The most distinctive residue of this site on the tail completion and sheath stabilizer protein was a loop phenylalanine, against which a 78-residue minibinder rested part of a strand and the loop after it. The structures here were all predicted, and every statement about binding was inferred from them, with nothing measured.

Target sequence: MTLNQIVKELTTIGNAHEQINFVYFGDVWERLSNGEVTYPAMFMTLTGANVAAKEISYSFSLYFMDRMLMEETNETEVLSDMTQVAGDIVAQLRFPTDYSIVNWTLNQNLPVTFYTESDPDLLAGVKLDAILTVPFINNRCEVPSNYTY

Starting binder: GYDYLVRLEKPSRELIIFDEDDDPVAVLVTNKSGRASQIIENPPPGTYRVYVEFFGNEDILEYLGKDSDYTVTITRLN

This is the structural model for those sequences.
């Protein structure tokens, strides 16, 4: 799988979840500040990439968020709901039964961070750090450049 | 042998370098600042292939695919 195929499949998996109303690949605060977002929302950012023998690993931050009531009286309920949504997505990433082209391996331990935000929206959610490792695929669609050393 | 500094300049780009055995030896991804770099230490002599691709949302990919100006710089160190 290429990086673009990975982002597309992550987006498809997120959009297939009945409780996720918005899926976006890109900067979280820029989207929240400059566009309409429906909640619960899933955001994805690419934070890095690494090579290993015949493999490429892509590091993603996955964000799952929903609005809180004005006085934050339901923060724990929102965090619990977003943890469940995140767990459902992790299960699909580990066992992608409906996605025949998926050949990634998900990291065994995903660090989880809980967060709250008050600007521009009053939000609570969870962040997962996911590493997707794919086997190297040599036949790329773009025109390569060759360098002789 | 020499060490090489590889630089990629353009937002939302992936660069992958492959050796003659089709093993990936470097990957760079740019953030919104549009800069990424890596040092390849003393690579074996041979032919290397450089692959550069846009990445992002499907709608943004269609738009950005029309703007393909990026800079790859490979600098020998020492």
């Amino acid at each position: 799988m290429t990086l673009n195929q990975i982002v597309k499949e992550l987006t498809t998996i997120g959009n297939a979840h009945e409780q996720i109303n918005f899926v976006y690949f890109g900067d979280v605060w820029e989207r929240l500040s400059n566009g309409e977002v429906t909640y619960p929302a899933m955001f994805m950012t690419l934070t890095g990439a690494n090579v290993a023998a015949k493999e490429i690993s892509y590091s993603f931050s996955l964000y799952f968020m929903d609005r809180m009531l004005m006085e934050e009286t339901n923060e724990t309920e929102v965090l619990s709901d977003m943890t469940q949504v995140a767990g459902d997505i992790v299960a699909q990433l580990r066992f992608p039964t409906d996605y025949s082209i998926v050949n990634w391996t998900l990291n065994q331990n995903l660090p989880v961070t809980f967060y709250t935000e008050s600007d521009p929206d009053l939000l609570a959610g969870v962040k997962l750090d996911a590493i997707l490792t794919v086997p190297f695929i040599n036949n790329r669609c773009e025109v390569p450049s060759n360098y002789t050393y | 042998g020499y060490d090489y500094l590889v630089r990629l300049e353009k937002p939302s780009r992936e660069l992958i370098i492959f050796d003659e055995d089709d093993d990936p030896v470097a990957v760079l991804v740019t953030n919104k600042s549009g800069r990424a770099s890596q040092i390849i230490e003393n690579p074996p002599p041979g032919t290397y292939r450089v692959y550069v691709e846009f990445f992002g949302n499907e709608d943004i990919l269609e738009y950005l695919g029309k703007d393909s100006d990026y800079t790859v710089t490979i600098t020998r160190l020492n």

Each mutant was made from the template, meaning the best design up to that point. Replacements always refer to the binder.

## Mutant 1: D59E

Binder D59, in the helix, had no stable partner on the target. Our model suggested that D59E did not affect recognition of the target, and the template stayed as it was. The longer side chain reached a salt bridge with target R31, but contacts with target Y147 and Y149 disappeared elsewhere, perhaps cancelling the gain.

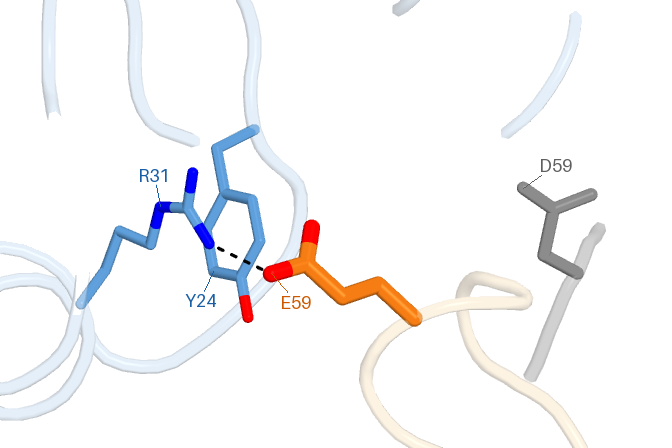
D59E near target Y24 and R31, with the old binder laid onto the new pose (old side chain gray, new one orange, target residues blue). In every panel, a dashed line is a polar contact in that particular model; the text follows the consensus of the predictions, so the two can differ.

## Mutant 2: D22Y/Y51W

Binder loop residue D22 lay against target F136 and hydrogen-bonded to target N138, while Y51, on binder strand 5, touched target R140 and E142. Predicted affinity showed no real departure from the template, and the pair was not kept. The pose shifted, leaving Y22 against target V143 and W51 without a lasting contact, and contacts with target Y149 were lost. One arrangement seemed to have been traded for a comparable one.

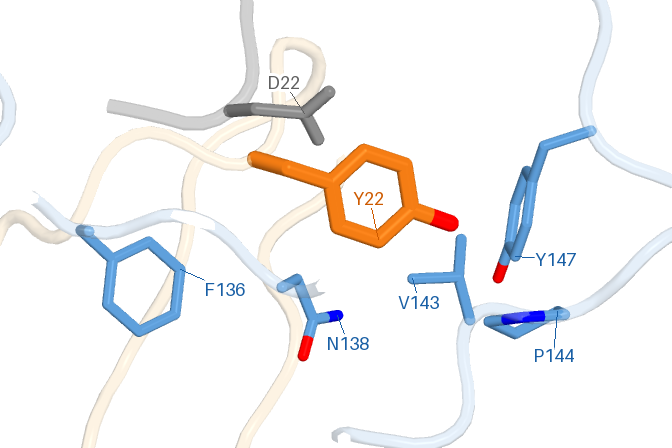
D22Y with target F136, N138, V143, P144 and Y147.

## Mutant 3: V50R

On binder strand 5, V50 paired its backbone with target S145 and leaned on target Y147. The computed effect of V50R on binding was positive, and this became the template. The contacts did not explain why: R50 found no consistent partner, and although the backbone of binder D21 gained a hydrogen bond to target K54, binder Y4 and P45 let go of target Y149.

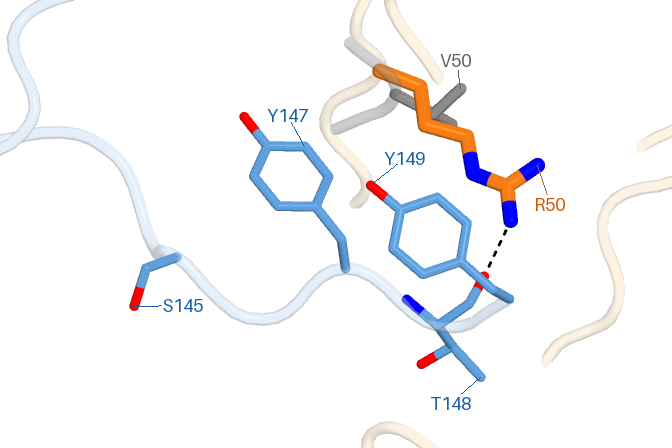
V50R with target S145, Y147, T148 and Y149.

## Mutant 4: D22L/D67P

Both replacements fell in binder loops, where D22 hydrogen-bonded to target N138 and D67 had no regular contact. Our model suggested that the pair severely hindered recognition, and it was discarded. No reliable pose emerged. A leucine side chain cannot hydrogen-bond and proline restricts the backbone, so either could have been responsible.

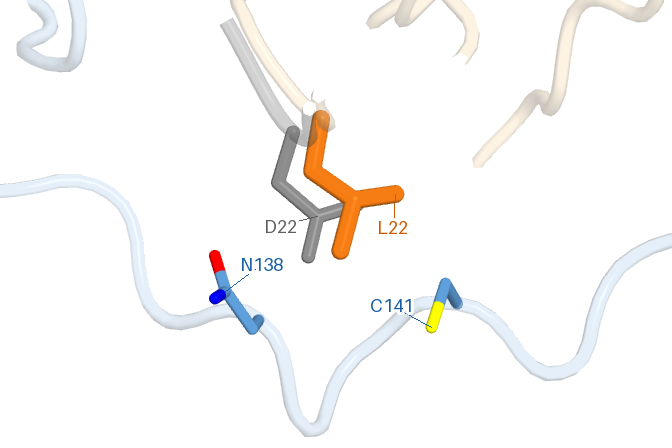
D22L with target N138 and C141.

## Mutant 5: S12Y/L64Y

Neither S12, on binder strand 2, nor L64, in the binder helix, was in steady contact with the target. Predicted affinity improved greatly over the template, and both replacements were carried forward. Y64 hydrogen-bonded to target E30, while Y12 only grazed target G26 and D27. Binder K32, R50 and D59 also settled against target D27, S145 and Y24, respectively. The tyrosines probably spanned a gap that the shorter residues could not, though this mutant alone could not divide the credit.

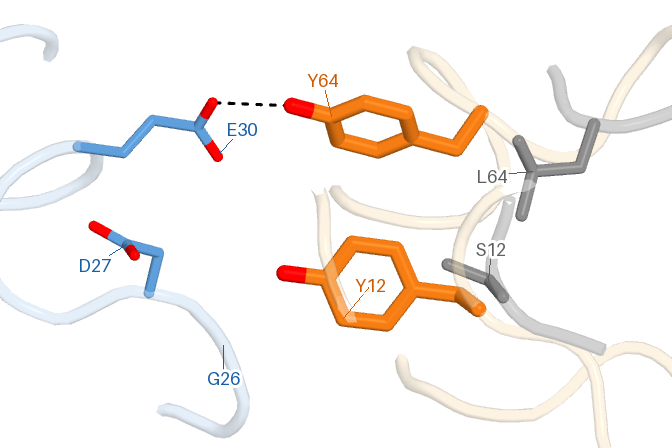
S12Y/L64Y with target G26, D27 and E30.

## Mutant 6: R49L

R49, on binder strand 5, rested against target N146. The modelled effect of R49L on binding was strongly negative, so arginine stayed. L49 touched target Y147 instead, and the binder lost the D22 hydrogen bond to target N138, the K32 salt bridge to target D27 and the packing of Y48 against target Y149. Such scattered losses suggested a change in how the binder was seated.

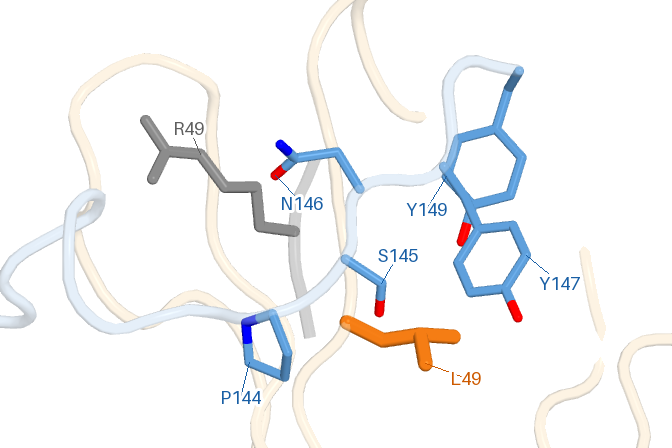
R49L with target P144, S145, N146, Y147 and Y149.

## Mutant 7: Y63K

Y63, in the binder helix, made no persistent target contact. Our model suggested that Y63K enhanced recognition, and it joined V50R and S12Y/L64Y in the template. K63 only brushed target E30. A positive charge near that acidic residue may have helped through general electrostatic attraction, even without a defined salt bridge.

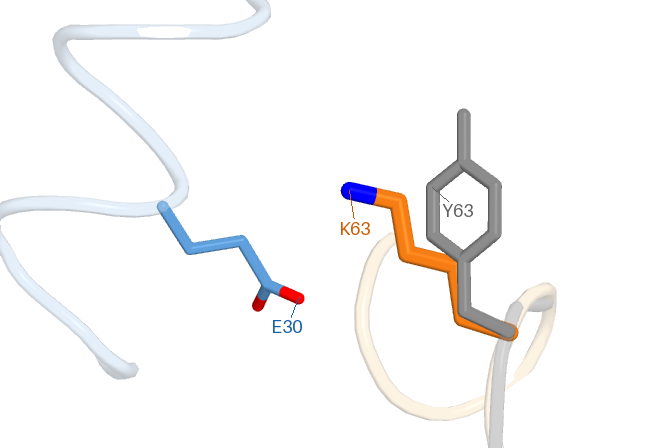
Y63K with target E30.

## Mutant 8: E14M

E14, on binder strand 2, lay against target L3 and Y58, hydrogen-bonded to that tyrosine and formed a salt bridge with target R140. With E14M, predicted affinity declined steeply from the template, which was retained. Methionine kept the packing but neither polar interaction, and binder I16, F18 and P24 each lost some contact. The position apparently needed the carboxylate as well as the side-chain length.

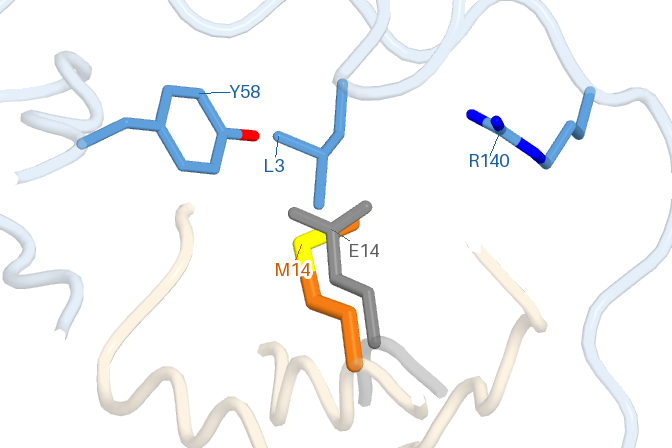
E14M with target L3, Y58 and R140.

## Mutant 9: Y12R

Binder Y12 made only glancing contact with the target loop at G26 and D27. The predicted effect of Y12R on binding was strongly negative, and tyrosine stayed. R12 held no partner, binder V29 came away from target G48 and A49, and binder K32 no longer packed against target D27. The ring may have helped position its neighbours, since its own light contact hardly explained so large a drop.

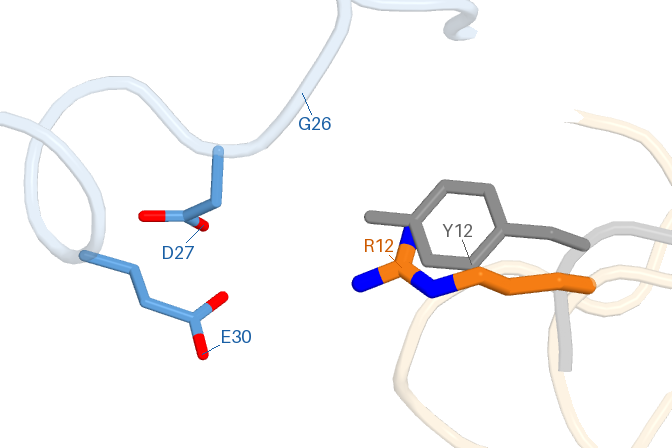
Y12R with target G26, D27 and E30.

## Mutant 10: N57Y

Binder loop residue N57 hydrogen-bonded to the backbone of target F25. Our model suggested that N57Y left recognition about the same, and it was not adopted. Y57 lay against target V7, while binder Y12 and I60 picked up target F25 and G26, respectively. The added packing plausibly made up for the missing hydrogen bond.

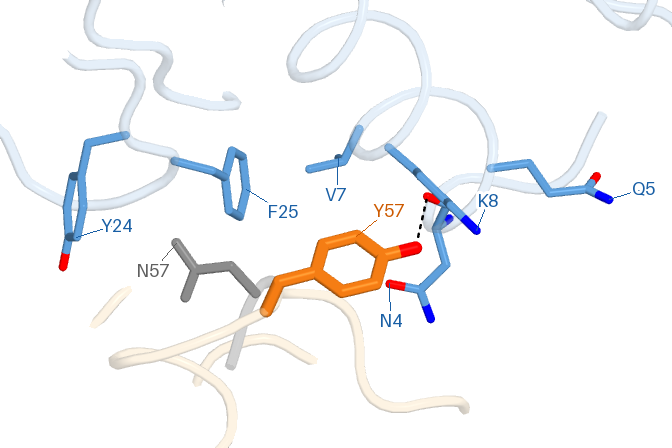
N57Y with target residues including N4, V7, Y24 and F25.

## Mutant 11: P24K/I60V

Binder loop residue P24 nestled among target V51, K54, I56 and F136, and I60 in the binder helix touched target F25. Expected affinity fell far below that of the template, and the pair was dropped. V60 still reached target F25, but K24 kept only target I56 and F136, and nearby binder I16, F18 and D23 lost contacts. Lysine looked poorly suited to a mostly hydrophobic patch beside target K54, although neither replacement was tested alone.

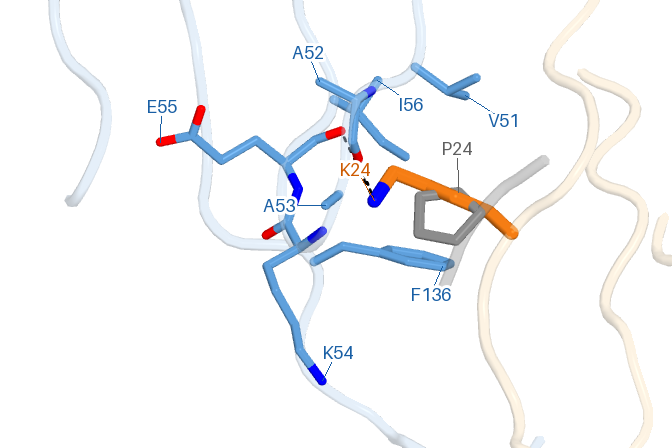
P24K with target residues including V51, K54, I56 and F136.

## Mutant 12: Y64L

This replacement restored the starting leucine where binder Y64 hydrogen-bonded to target E30. Its computed effect on binding was strongly negative, so the template kept Y64. Leucine had no stable contact, and a new one between binder I74 and target Y149 did not compensate. Because binder Y12 was still present, this isolated a contribution from Y64, most likely through its hydroxyl reaching the carboxylate.

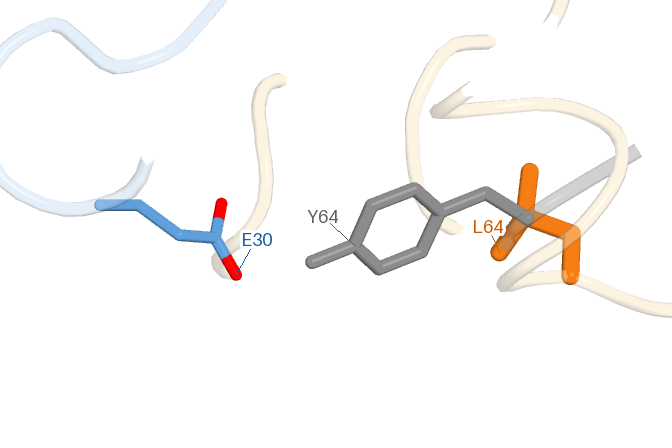
Y64L with target E30.

## Mutant 13: D23N/K32D

Both binder loop residues formed salt bridges, D23 with target K54 and K32 with target D27. Our model suggested that D23N/K32D hindered recognition, and it was set aside. N23 still touched target K54 but without the charge pairing, D32 sat close to the like charges of target D27 and E30, and binder Y64 lost its hydrogen bond. Repulsion was a reasonable explanation, though it could not be separated from the loss of either bridge.

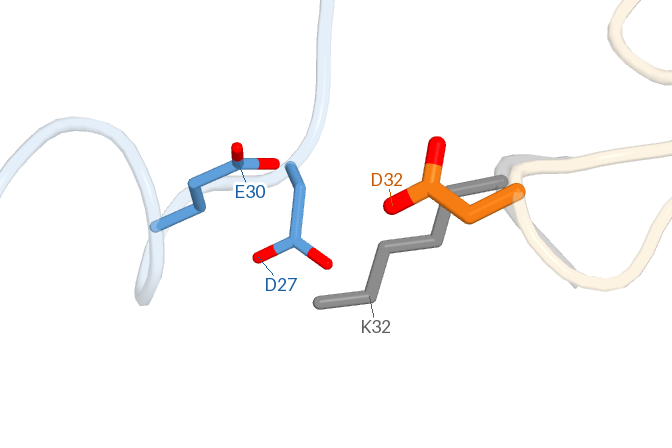
K32D with target D27 and E30.

## Mutant 14: Y48L/F55T

Y48, on binder strand 5, paired its backbone with target Y147 and packed against both that residue and target Y149. Binder loop residue F55 sat among target L3, F25 and L46. Predicted affinity declined sharply from the template, and neither replacement was kept. The binder could not be placed with confidence. Removing aromatic rings from separate patches probably cost too much hydrophobic packing, with each one's share unknown.

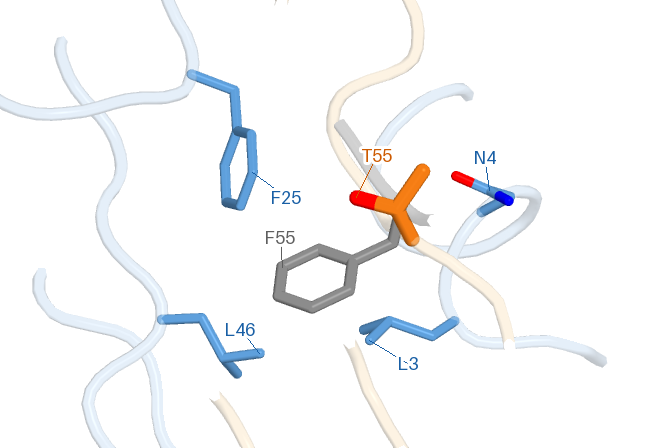
F55T with target L3, N4, F25 and L46, the mutant laid onto the template's pose.

## Mutant 15: G46K/E53H

Binder loop residue G46 skimmed target Y147, T148 and Y149, while E53, on binder strand 5, formed a salt bridge with target R140. The modelled effect of G46K/E53H on binding was strongly negative, and the template stood. There was no trustworthy pose to inspect. Histidine would have removed the negative charge facing the arginine, and lysine might have crowded or strained the glycine's loop.

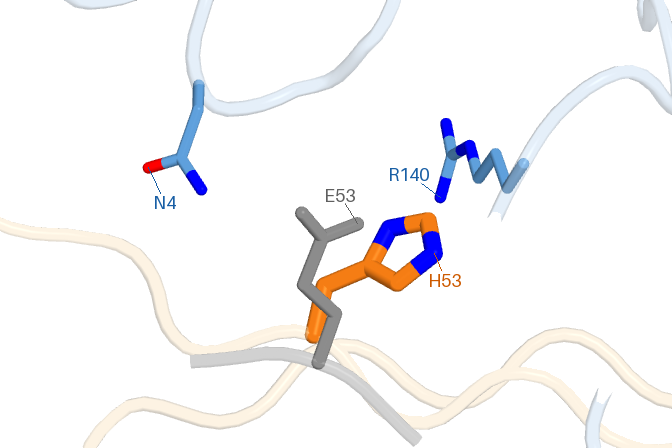
E53H with target N4 and R140, the mutant laid onto the template's pose.

## Mutant 16: D21S

Binder loop residue D21 was only marginally in touch with target K54. Our model suggested that D21S had no appreciable effect on recognition, and aspartate was retained. Serine made the same faint contact, so this side chain and its charge probably contributed little.

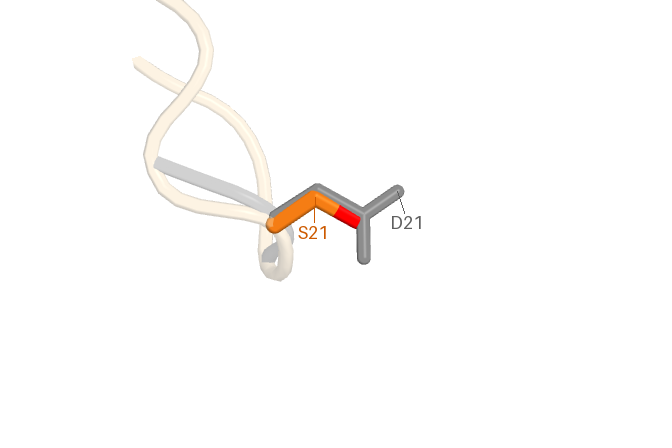
D21S, with no target residue close enough to be drawn.

## Mutant 17: I16Y

I16, on binder strand 2, fitted against target I56 and F136. With I16Y, computed affinity dropped far below the template's, and isoleucine stayed. Tyrosine kept both partners and added hydrogen bonds to target Y58 and R140. However, binder P24 came off target K54 and I56, and binder K32 lost its salt bridge to target D27. The larger ring probably gained its contacts by displacing the surrounding interface.

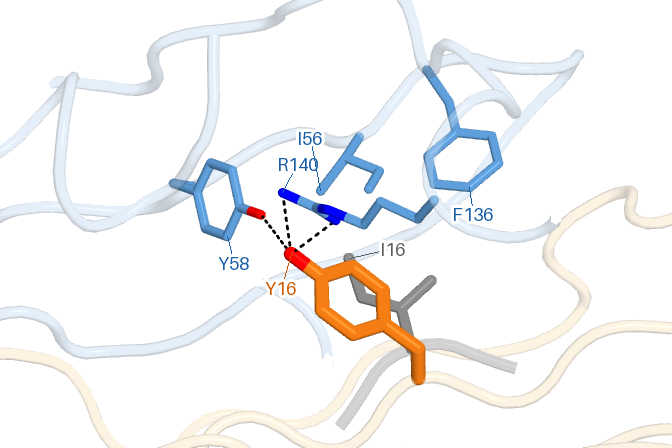
I16Y with target I56, Y58, F136 and R140.

## The best design and what the target favored

The best design carried S12Y/V50R/Y63K/L64Y. It was predicted to bind far better than the starting binder, and its interface was modelled with confidence.

Final binder: GYDYLVRLEKPYRELIIFDEDDDPVAVLVTNKSGRASQIIENPPPGTYRRYVEFFGNEDILEKYGKDSDYTVTITRLN

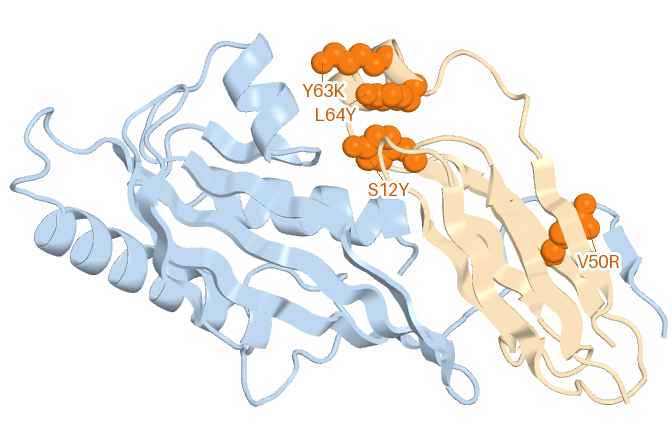
The whole final complex, with the target pale blue, the binder pale orange and the side chains that differ from the start as orange spheres.

The predictions favored compact hydrophobic side chains, binder I16 and P24, against target I56 and F136. They also favored keeping aromatic F55 against target L3, F25 and L46, and Y48 along the target's C-terminal tyrosines, although the evidence for binder positions 24, 48 and 55 came only from double mutants.

Around that packing, the preference was for matched polar groups. Binder E14 and E53 faced target R140, and binder D23 faced target K54, with the glutamate at binder position 14 the only one tested alone. The acidic target D27 and E30 were best served by lysines at binder positions 32 and 63 and tyrosines at 12 and 64. Arginine was preferred at binder positions 49 and 50 for less obvious reasons, while 21, 57 and 59 tolerated the replacements tried.

The predictions argued against stripping the polar group from binder E14, R49 or Y64, putting arginine at binder position 12, or adding a bulky ring at 16, even one that made new hydrogen bonds. Less directly, they also disfavored a lysine in the hydrophobic patch around target I56 and an acid beside target D27 and E30.